Side-chain swaps in a minibinder against a bacterial tyrosine phosphatase

The target is a protein-tyrosine-phosphatase from Gammaproteobacteria, possibly one domain of a larger protein. Its site combines hydrophobic side chains on strands with surrounding loops and helices that offer charged groups and exposed backbone.

Target sequence: MAIISLNYRRVSALFSNILICCVGNICRSPMAEALFRQQAATQLNEKTQILSAGTQGLIGHAPDPKAIALMAEHNLDISGYGGTKLNTELAHWAHIILVMETSQKQVVEQRYPTTRGKVFRLLEDERQDIPDPYRQDIEAFKSALILIEQGVEQWVGKLR

The starting design is a 65-residue minibinder that meets this site mainly with its second and third helices.

Starting sequence: EITKYFKKVQKELLKQVKNVDKEDKEYLESPFKIGERIAENDEELAKEYIKFLKKFVKEVLKELQ

In silico complex, binder last:
Amino acid sequence: MAIISLNYRRVSALFSNILICCVGNICRSPMAEALFRQQAATQLNEKTQILSAGTQGLIGHAPDPKAIALMAEHNLDISGYGGTKLNTELAHWAHIILVMETSQKQVVEQRYPTTRGKVFRLLEDERQDIPDPYRQDIEAFKSALILIEQGVEQWVGKLR
Amino acid sequence: EITKYFKKVQKELLKQVKNVDKEDKEYLESPFKIGERIAENDEELAKEYIKFLKKFVKEVLKELQ
Repeated sequence: MAIISLNYRRVSALFSNILICCVGNICRSPMAEALFRQQAATQLNEKTQILSAGTQGLIGHAPDPKAIALMAEHNLDISGYGGTKLNTELAHWAHIILVMETSQKQVVEQRYPTTRGKVFRLLEDERQDIPDPYRQDIEAFKSALILIEQGVEQWVGKLR
Repeated sequence: EITKYFKKVQKELLKQVKNVDKEDKEYLESPFKIGERIAENDEELAKEYIKFLKKFVKEVLKELQ
């Protein structure tokens, strides 16, 4: 028997679908996706799937070079990631949506009302936004990365 | 308390959708398991997630009609 969102769930034997969002999907969410996937591999159900997207995502674009360099220092290669734009299919696919800023939570929930209740900030425990490092220097990216690491650790801990 | 809520609602939903294949069943179960994990760590976030879960259940039951 068909269930709602079946078109979106053919991905499908996975228990936990986690979507990480920022604006462009080139600076913050690619780093968060890679770190989350790394920690999930050893701490969460093996069927957990992690994807990322942007509310104004740059489809097919590689991550920012500074994000790539920082992830390489963590032995994570994100150079092959391609930007994705948030859409109805991803919104339905996700069981939890993690955003970088309160304003992004509002945009996602307004654009996709069915997501209300499952959209949280990555740093929800601190009730804090993770600032966009786009077009800023490496120190801005490092500062964002520290906050991203903290948020990832906290959410993996909640879901373990 | 809240963990018992997730388990109860999951059980009731699965009774109503018993002709669903394994993959669909796993998809339907995931939000309840996630909710239980959230509730074990953060009761306030779990209350927010219940809002989503109520809509999820309503939509699943509507699709069966």

All structures and outcomes here come from computed predictions, with no affinity measured. Each step makes one or two swaps in the parent sequence, the best binder so far, which is replaced only when a variant improves on it.

The first step changes aspartate 24 to asparagine and phenylalanine 52 to glycine, and predicted affinity decreases sharply. In the second helix, the neutral amide loses the aspartate's salt bridge to target Arg9. In the third, glycine only grazes the target loop where the ring lay against Gly117 and Lys118, and it may also loosen the helix. Either swap could account for the loss.

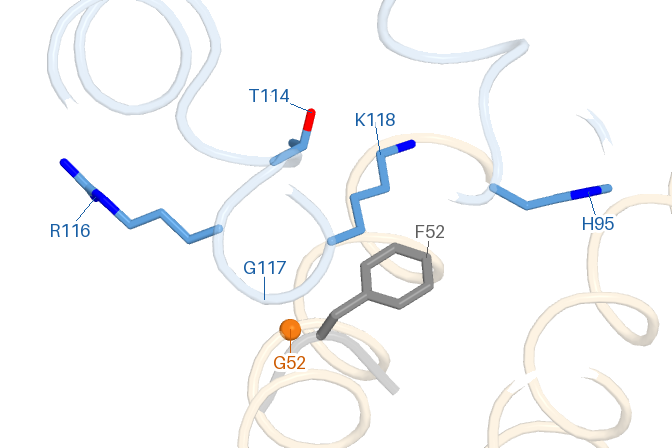
Phenylalanine 52 to glycine near target Arg116, Gly117 and Lys118, with the old side chain gray, the new residue orange and the target's residues blue. Throughout, dashed lines are the polar contacts of just the one model drawn; some don't hold up in repeat predictions, and the text doesn't count them.

Changing glutamate 23 to aspartate is predicted to weaken binding greatly. This second-helix glutamate only brushes target Arg9, yet shortening it while keeping its charge leaves the binder with no reliable placement. The contacts do not explain so large an effect.

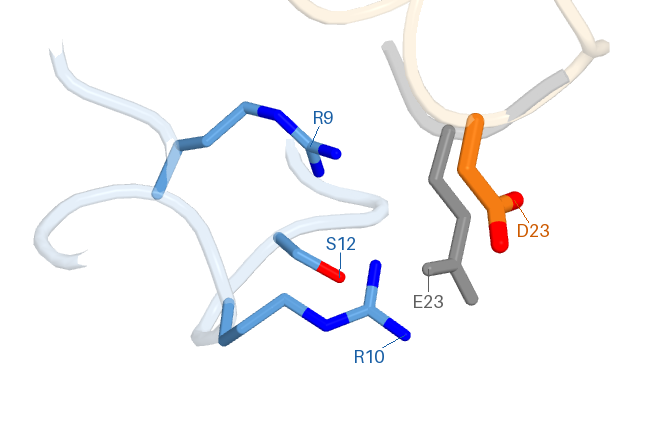
Glutamate 23 to aspartate, overlaid on the parent's pose near target Arg9, Arg10 and Ser12.

With glutamate 26 to tyrosine, predicted affinity is essentially unchanged. Both side chains reach from the second helix to target Phe15. The salt bridge to target Lys47 disappears while binder Tyr27 gains contact with target Tyr8, so losses and gains may cancel. The swap is not kept.

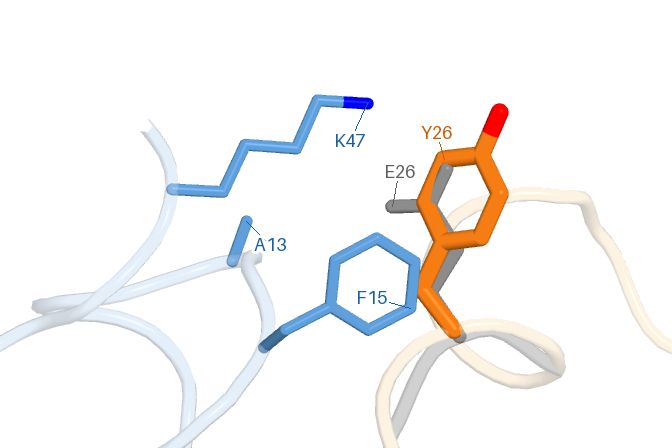
Glutamate 26 to tyrosine beside target Ala13, Phe15 and Lys47.

Swapping glutamate 59 to lysine also leaves predicted affinity about level. This third-helix position trades packing against target Ile4 for a glancing contact with target His92. Its tolerance of a reversed charge suggests that the acid contributes little, though the parent sequence retains it.

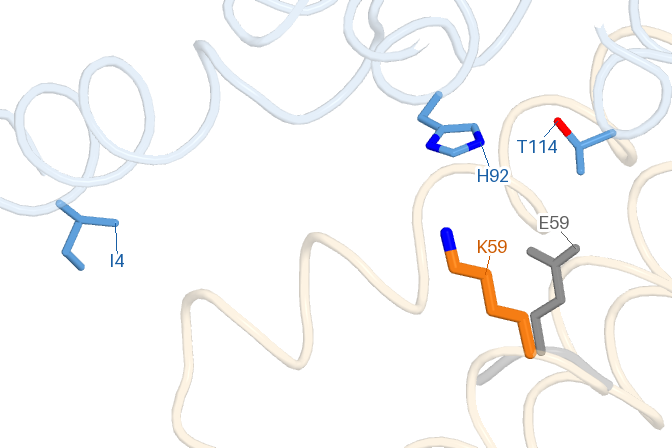
Glutamate 59 to lysine with target Ile4, His92 and Thr114.

The next step pairs phenylalanine 52 to methionine with leucine 64 to glycine, and the variant is predicted to bind far more weakly. No dependable complex emerges. Flexible methionine may replace the flat ring poorly against target Gly117 and Lys118. Binder Leu64 has no consistent target contact, but glycine there could fray the third helix, so the cause stays open.

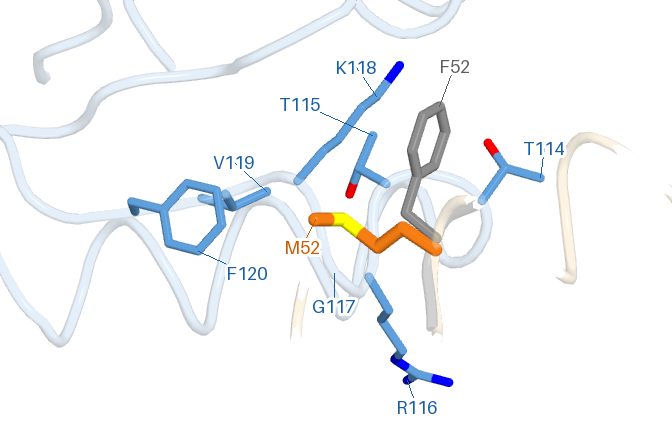
Phenylalanine 52 to methionine, overlaid on the parent's pose by target Gly117, Lys118 and Phe120.

Together, lysine 33 to leucine and tyrosine 49 to phenylalanine are predicted to weaken binding severely, leaving the binder's position uncertain. Binder Lys33 only skims target Phe15, whereas Tyr49, in the binder's third helix, rests on target Lys118 and Phe120 and hydrogen bonds to the backbone of target His95. Phenylalanine lacks the hydroxyl for that bond, a plausible cause that this pair does not isolate.

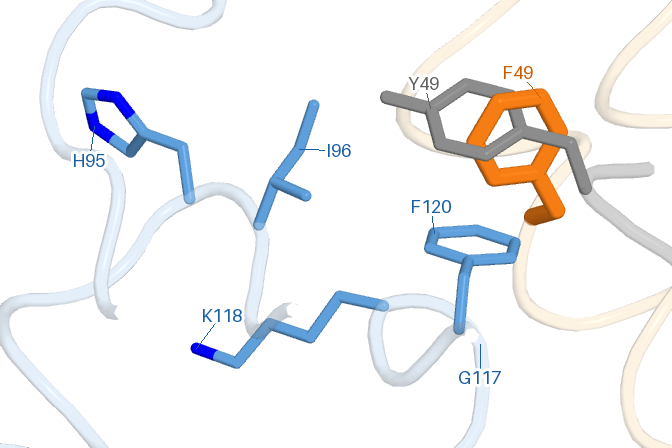
Tyrosine 49 to phenylalanine among target His95, Lys118 and Phe120.

When the swap is arginine 37 to methionine, predicted affinity decreases steeply. The arginine extends from the second helix along target Leu159 and hydrogen bonds to the backbone of target Arg160. Methionine offers a long nonpolar chain but cannot donate that bond, which may be why the variant cannot be placed reliably.

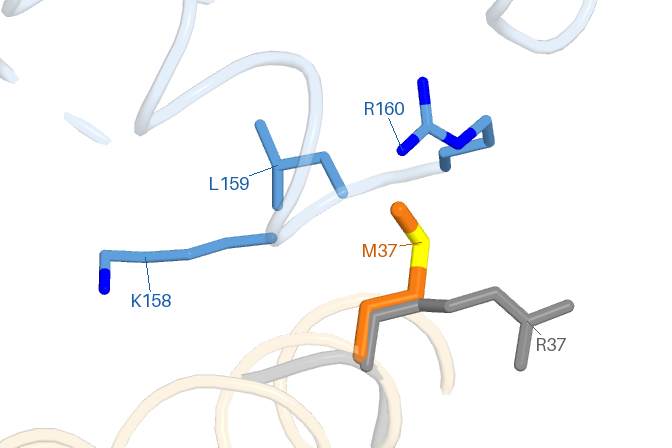
Arginine 37 to methionine, overlaid on the parent's pose beside target Lys158, Leu159 and Arg160.

A variant combining asparagine 19 to tyrosine with tyrosine 49 to phenylalanine is predicted to bind much more weakly, and its docking is unresolved. Binder Asn19 lies in a loop with no lasting target contact. Phenylalanine 49 has now fared badly with different partner swaps, which points toward the missing bond to target His95 without proving it.

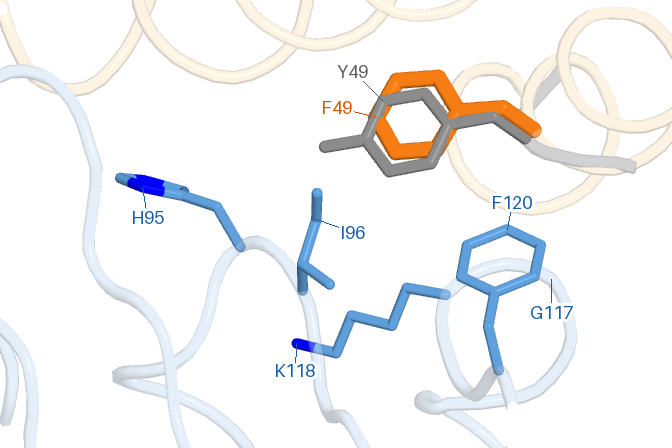
Tyrosine 49 to phenylalanine, overlaid on the parent's pose near target His95, Ile96 and Phe120.

Changing glutamate 63 to arginine decreases predicted affinity. Near the end of the third helix, the glutamate leans on target Ile4, while arginine finds no stable partner. Binder Val60 also loses target Ile4, and binder Tyr27 loses target Arg9, suggesting a looser hold on the target's N-terminal segment.

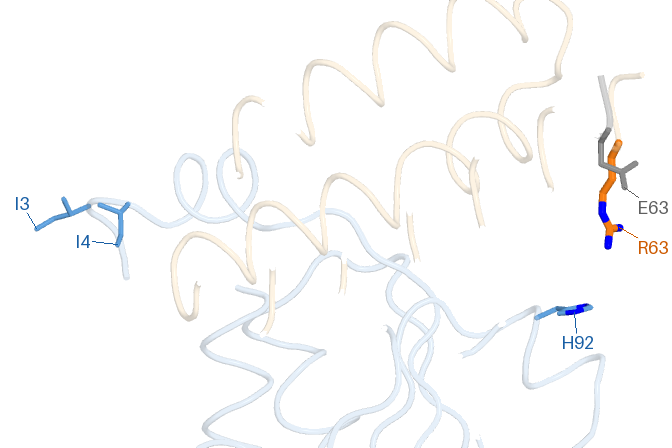
Glutamate 63 to arginine with target Ile3, Ile4 and His92.

On its own, tyrosine 49 to aspartate is predicted to weaken binding greatly, and no trustworthy arrangement is found. Aspartate is probably too short to reach the backbone of target His95. It also puts a charge, costly to bury, where the ring covered target Lys118 and Phe120.

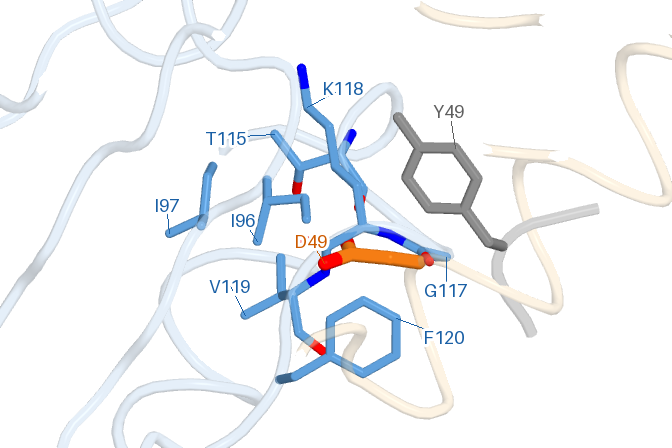
Tyrosine 49 to aspartate, overlaid on the parent's pose among target Ile96, Lys118 and Phe120.

With phenylalanine 52 to serine and glutamate 59 to tryptophan, predicted affinity decreases sharply and the binding geometry becomes uncertain. Small, polar serine is unlikely to cover target Gly117 and Lys118 as the ring does. Position 59 accepted lysine earlier, making serine the likelier cause, although bulky tryptophan near target Ile4 could contribute.

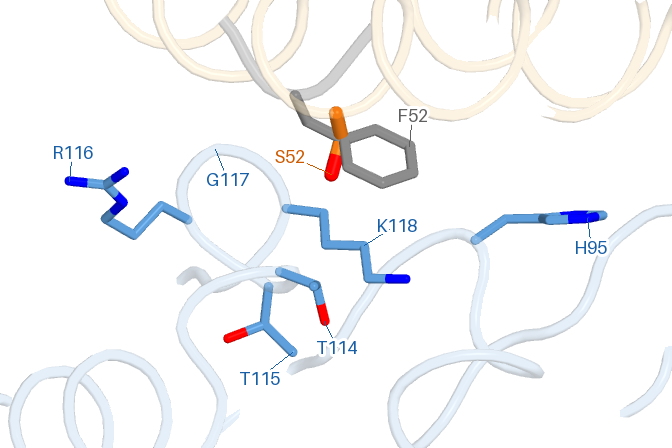
Phenylalanine 52 to serine beside target Arg116, Gly117 and Lys118.

Combining leucine 45 to glutamine with glutamate 59 to asparagine gives a design predicted to bind far more weakly, with no settled placement. Early in the third helix, the leucine nestles among target Phe120, Glu124, Trp155 and Lys158. A polar amide probably suits those aromatic rings poorly, though the swap near target Ile4 may share the blame.

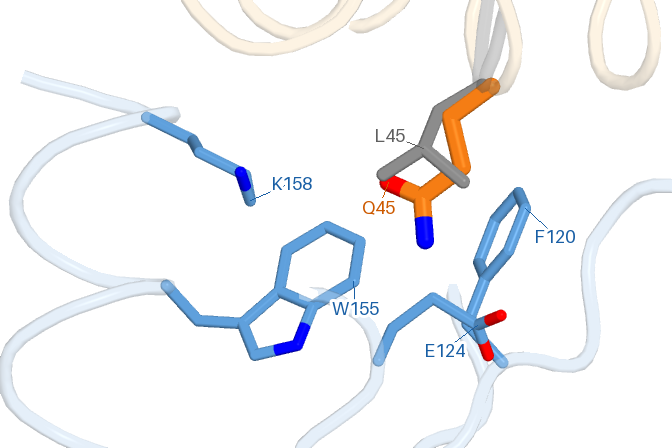
Leucine 45 to glutamine, overlaid on the parent's pose among target Phe120, Glu124, Trp155 and Lys158.

Leucine 45 to alanine, made alongside phenylalanine 52 to tyrosine, is likewise predicted to weaken binding severely. The modelled complex is too uncertain to read. Alanine may leave a gap against target Phe120 and Trp155, and the added hydroxyl may crowd the target loop around Gly117, but their effects cannot be separated.

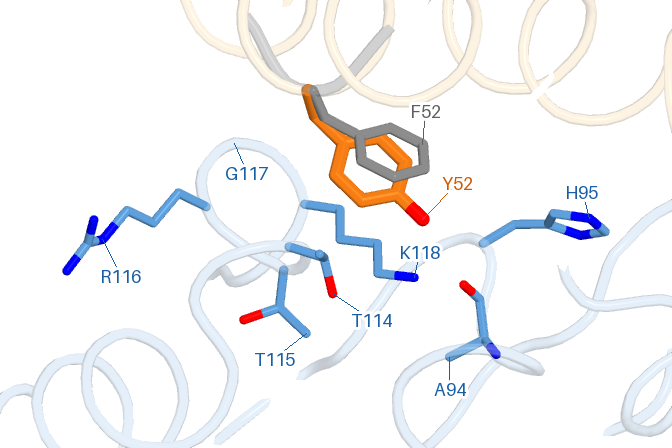
Phenylalanine 52 to tyrosine, overlaid on the parent's pose near target His95, Gly117 and Lys118.

The next step changes glutamate 44 to arginine, and predicted affinity increases. The third-helix glutamate has no regular partner, whereas arginine forms a salt bridge with target Glu124 and lies against target Arg127. These gains appear to outweigh both the like charge of that arginine and some lost packing on target Ile4 and Arg9. This variant becomes the parent sequence.

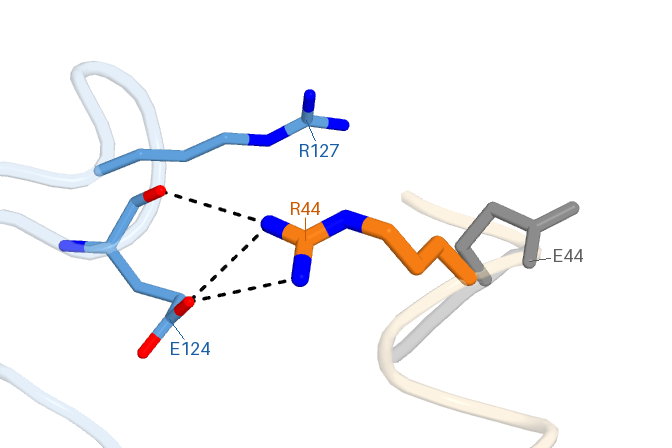
Glutamate 44 to arginine with target Glu124 and Arg127.

After leucine 28 to glutamate and glutamate 63 to phenylalanine, the binder is predicted to bind much more weakly and has no clear position. In the current parent, second-helix Leu28 touches target Ile4, and binder Glu63 hydrogen bonds to target Ser5. One swap puts charge into a hydrophobic contact and the other removes a bonding group, so either could be responsible.

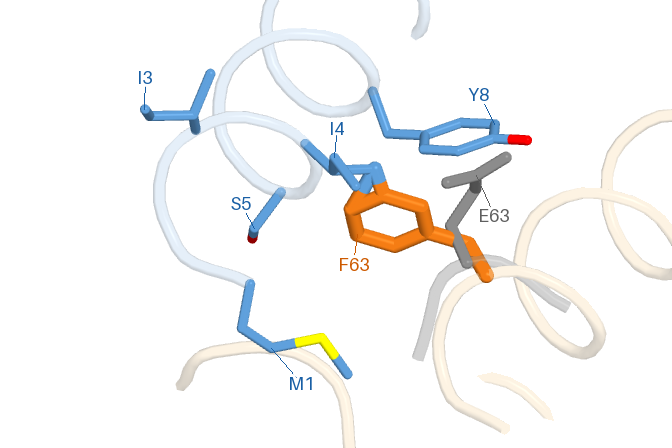
Glutamate 63 to phenylalanine near target Ile4, Ser5 and Tyr8.

Trimming isoleucine 34 to valine is predicted to strengthen binding. This second-helix position keeps its contacts with target His95 and Ile96 and picks up target Ser16, while binder Ile38 now reaches target Ile96. The smaller branched side chain may let the helix seat more snugly, even though binder Arg37 loses its backbone bond to target Arg160 and binder Asp24 its packing on target Arg9. Valine joins Arg44 in the parent sequence.

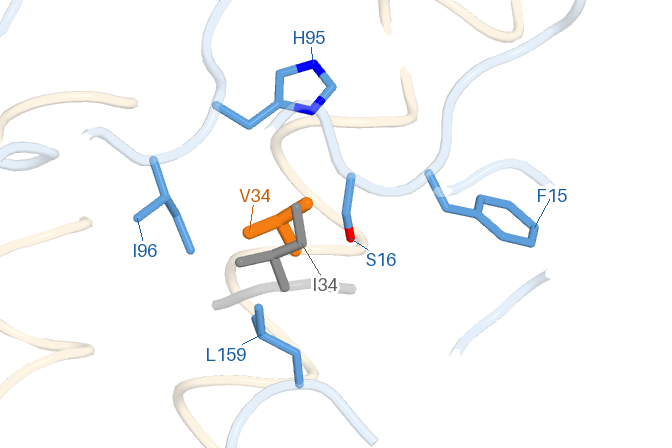
Isoleucine 34 to valine among target Ser16, His95 and Ile96.

With lysine 33 to glycine and leucine 45 to isoleucine, predicted affinity increases again. The lysine has no persistent contact in this parent, and glycine just grazes target Ala13. Isoleucine stays against target Phe120 and Trp155 but leaves target Glu124 and Lys158. Binder Ser30 gains packing on target Val11 and a hydrogen bond to target His95, binder Asn41 bonds to the backbone of target Arg160, and binder Tyr49 leaves target Phe120. The second helix may be fitting more closely, but neither swap can be credited alone. Both are carried forward.

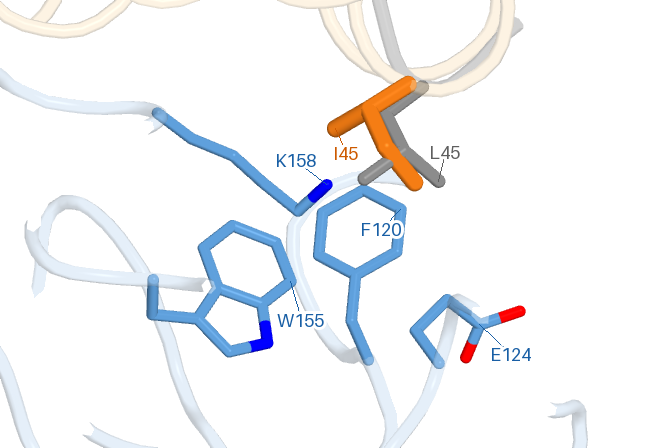
Leucine 45 to isoleucine with target Phe120, Glu124, Trp155 and Lys158.

Swapping tyrosine 49 to asparagine decreases predicted affinity sharply and yields no reliable complex. The tyrosine now lies against target His95, Ile96 and Lys118, still bonding to the histidine's backbone. Asparagine can form hydrogen bonds too, but probably lacks the necessary reach and packing surface.

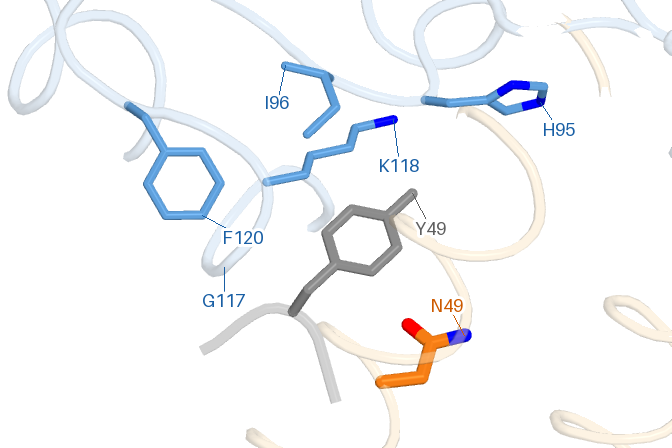
Tyrosine 49 to asparagine, overlaid on the parent's pose by target His95, Ile96 and Lys118.

Changing arginine 37 to asparagine is predicted to weaken binding greatly. In this parent the arginine touches target Leu159 and again bonds to the backbone of target Arg160, while asparagine holds neither. The binder shifts, and its Ser30, Asn41 and Tyr49 also lose contacts. Taken with the methionine result, this suggests that the position needs both length and a hydrogen bond donor.

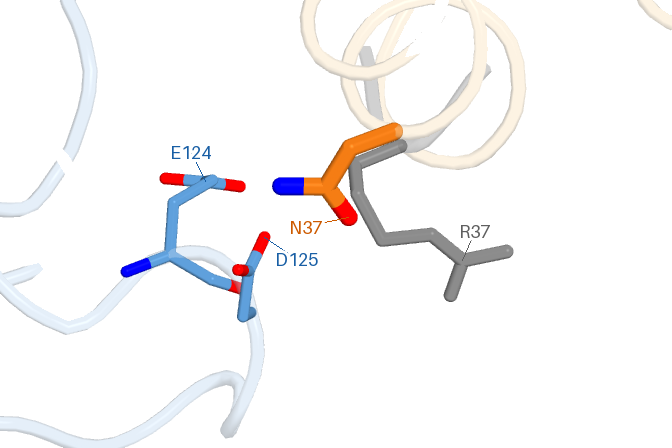
Arginine 37 to asparagine near target Glu124 and Asp125, with the parent binder overlaid on the variant's pose.

The best design overall carries lysine 33 to glycine, isoleucine 34 to valine, glutamate 44 to arginine and leucine 45 to isoleucine. It is predicted to bind far more tightly than the starting design, and its interface is modelled with confidence.

Final sequence: EITKYFKKVQKELLKQVKNVDKEDKEYLESPFGVGERIAENDERIAKEYIKFLKKFVKEVLKELQ

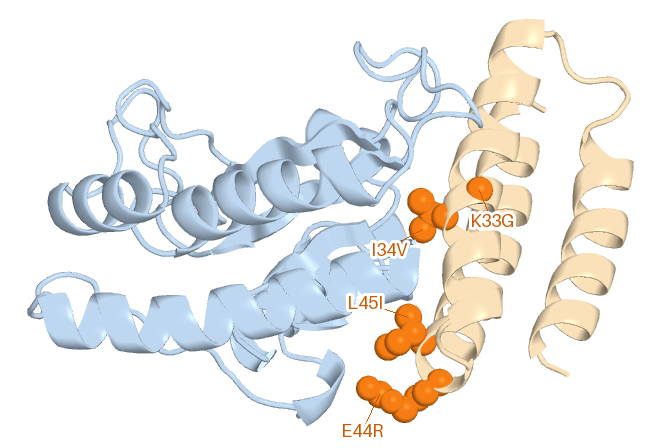
The final complex, with the target pale blue, the binder pale orange and the side chains that differ from the start as orange spheres.

Against this target, the predictions favor compact hydrophobic packing held in place by hydrogen bonds to the target's backbone. On the binder, that means valine at 34 against target His95 and Ile96, isoleucine or leucine at 45 against target Phe120 and Trp155, tyrosine at 49 reaching the backbone of target His95, and arginine at 37 reaching that of target Arg160. Phenylalanine at 52 appears to suit target Gly117 and Lys118, although it was only ever changed alongside another residue. Around this core, they favor arginine at 44 opposite target Glu124, and the best design retains salt bridges from binder Asp24 to target Arg9 and from binder Asp42 to target Lys158.

Binder positions 26 and 59 show some freedom. The predictions argue against short polar residues at 37 and 49, loss of the hydrogen bond donor at 37 and probably at 49, aspartate at 23 and arginine at 63. With less certainty, they also discourage small or polar side chains at 45 and 52.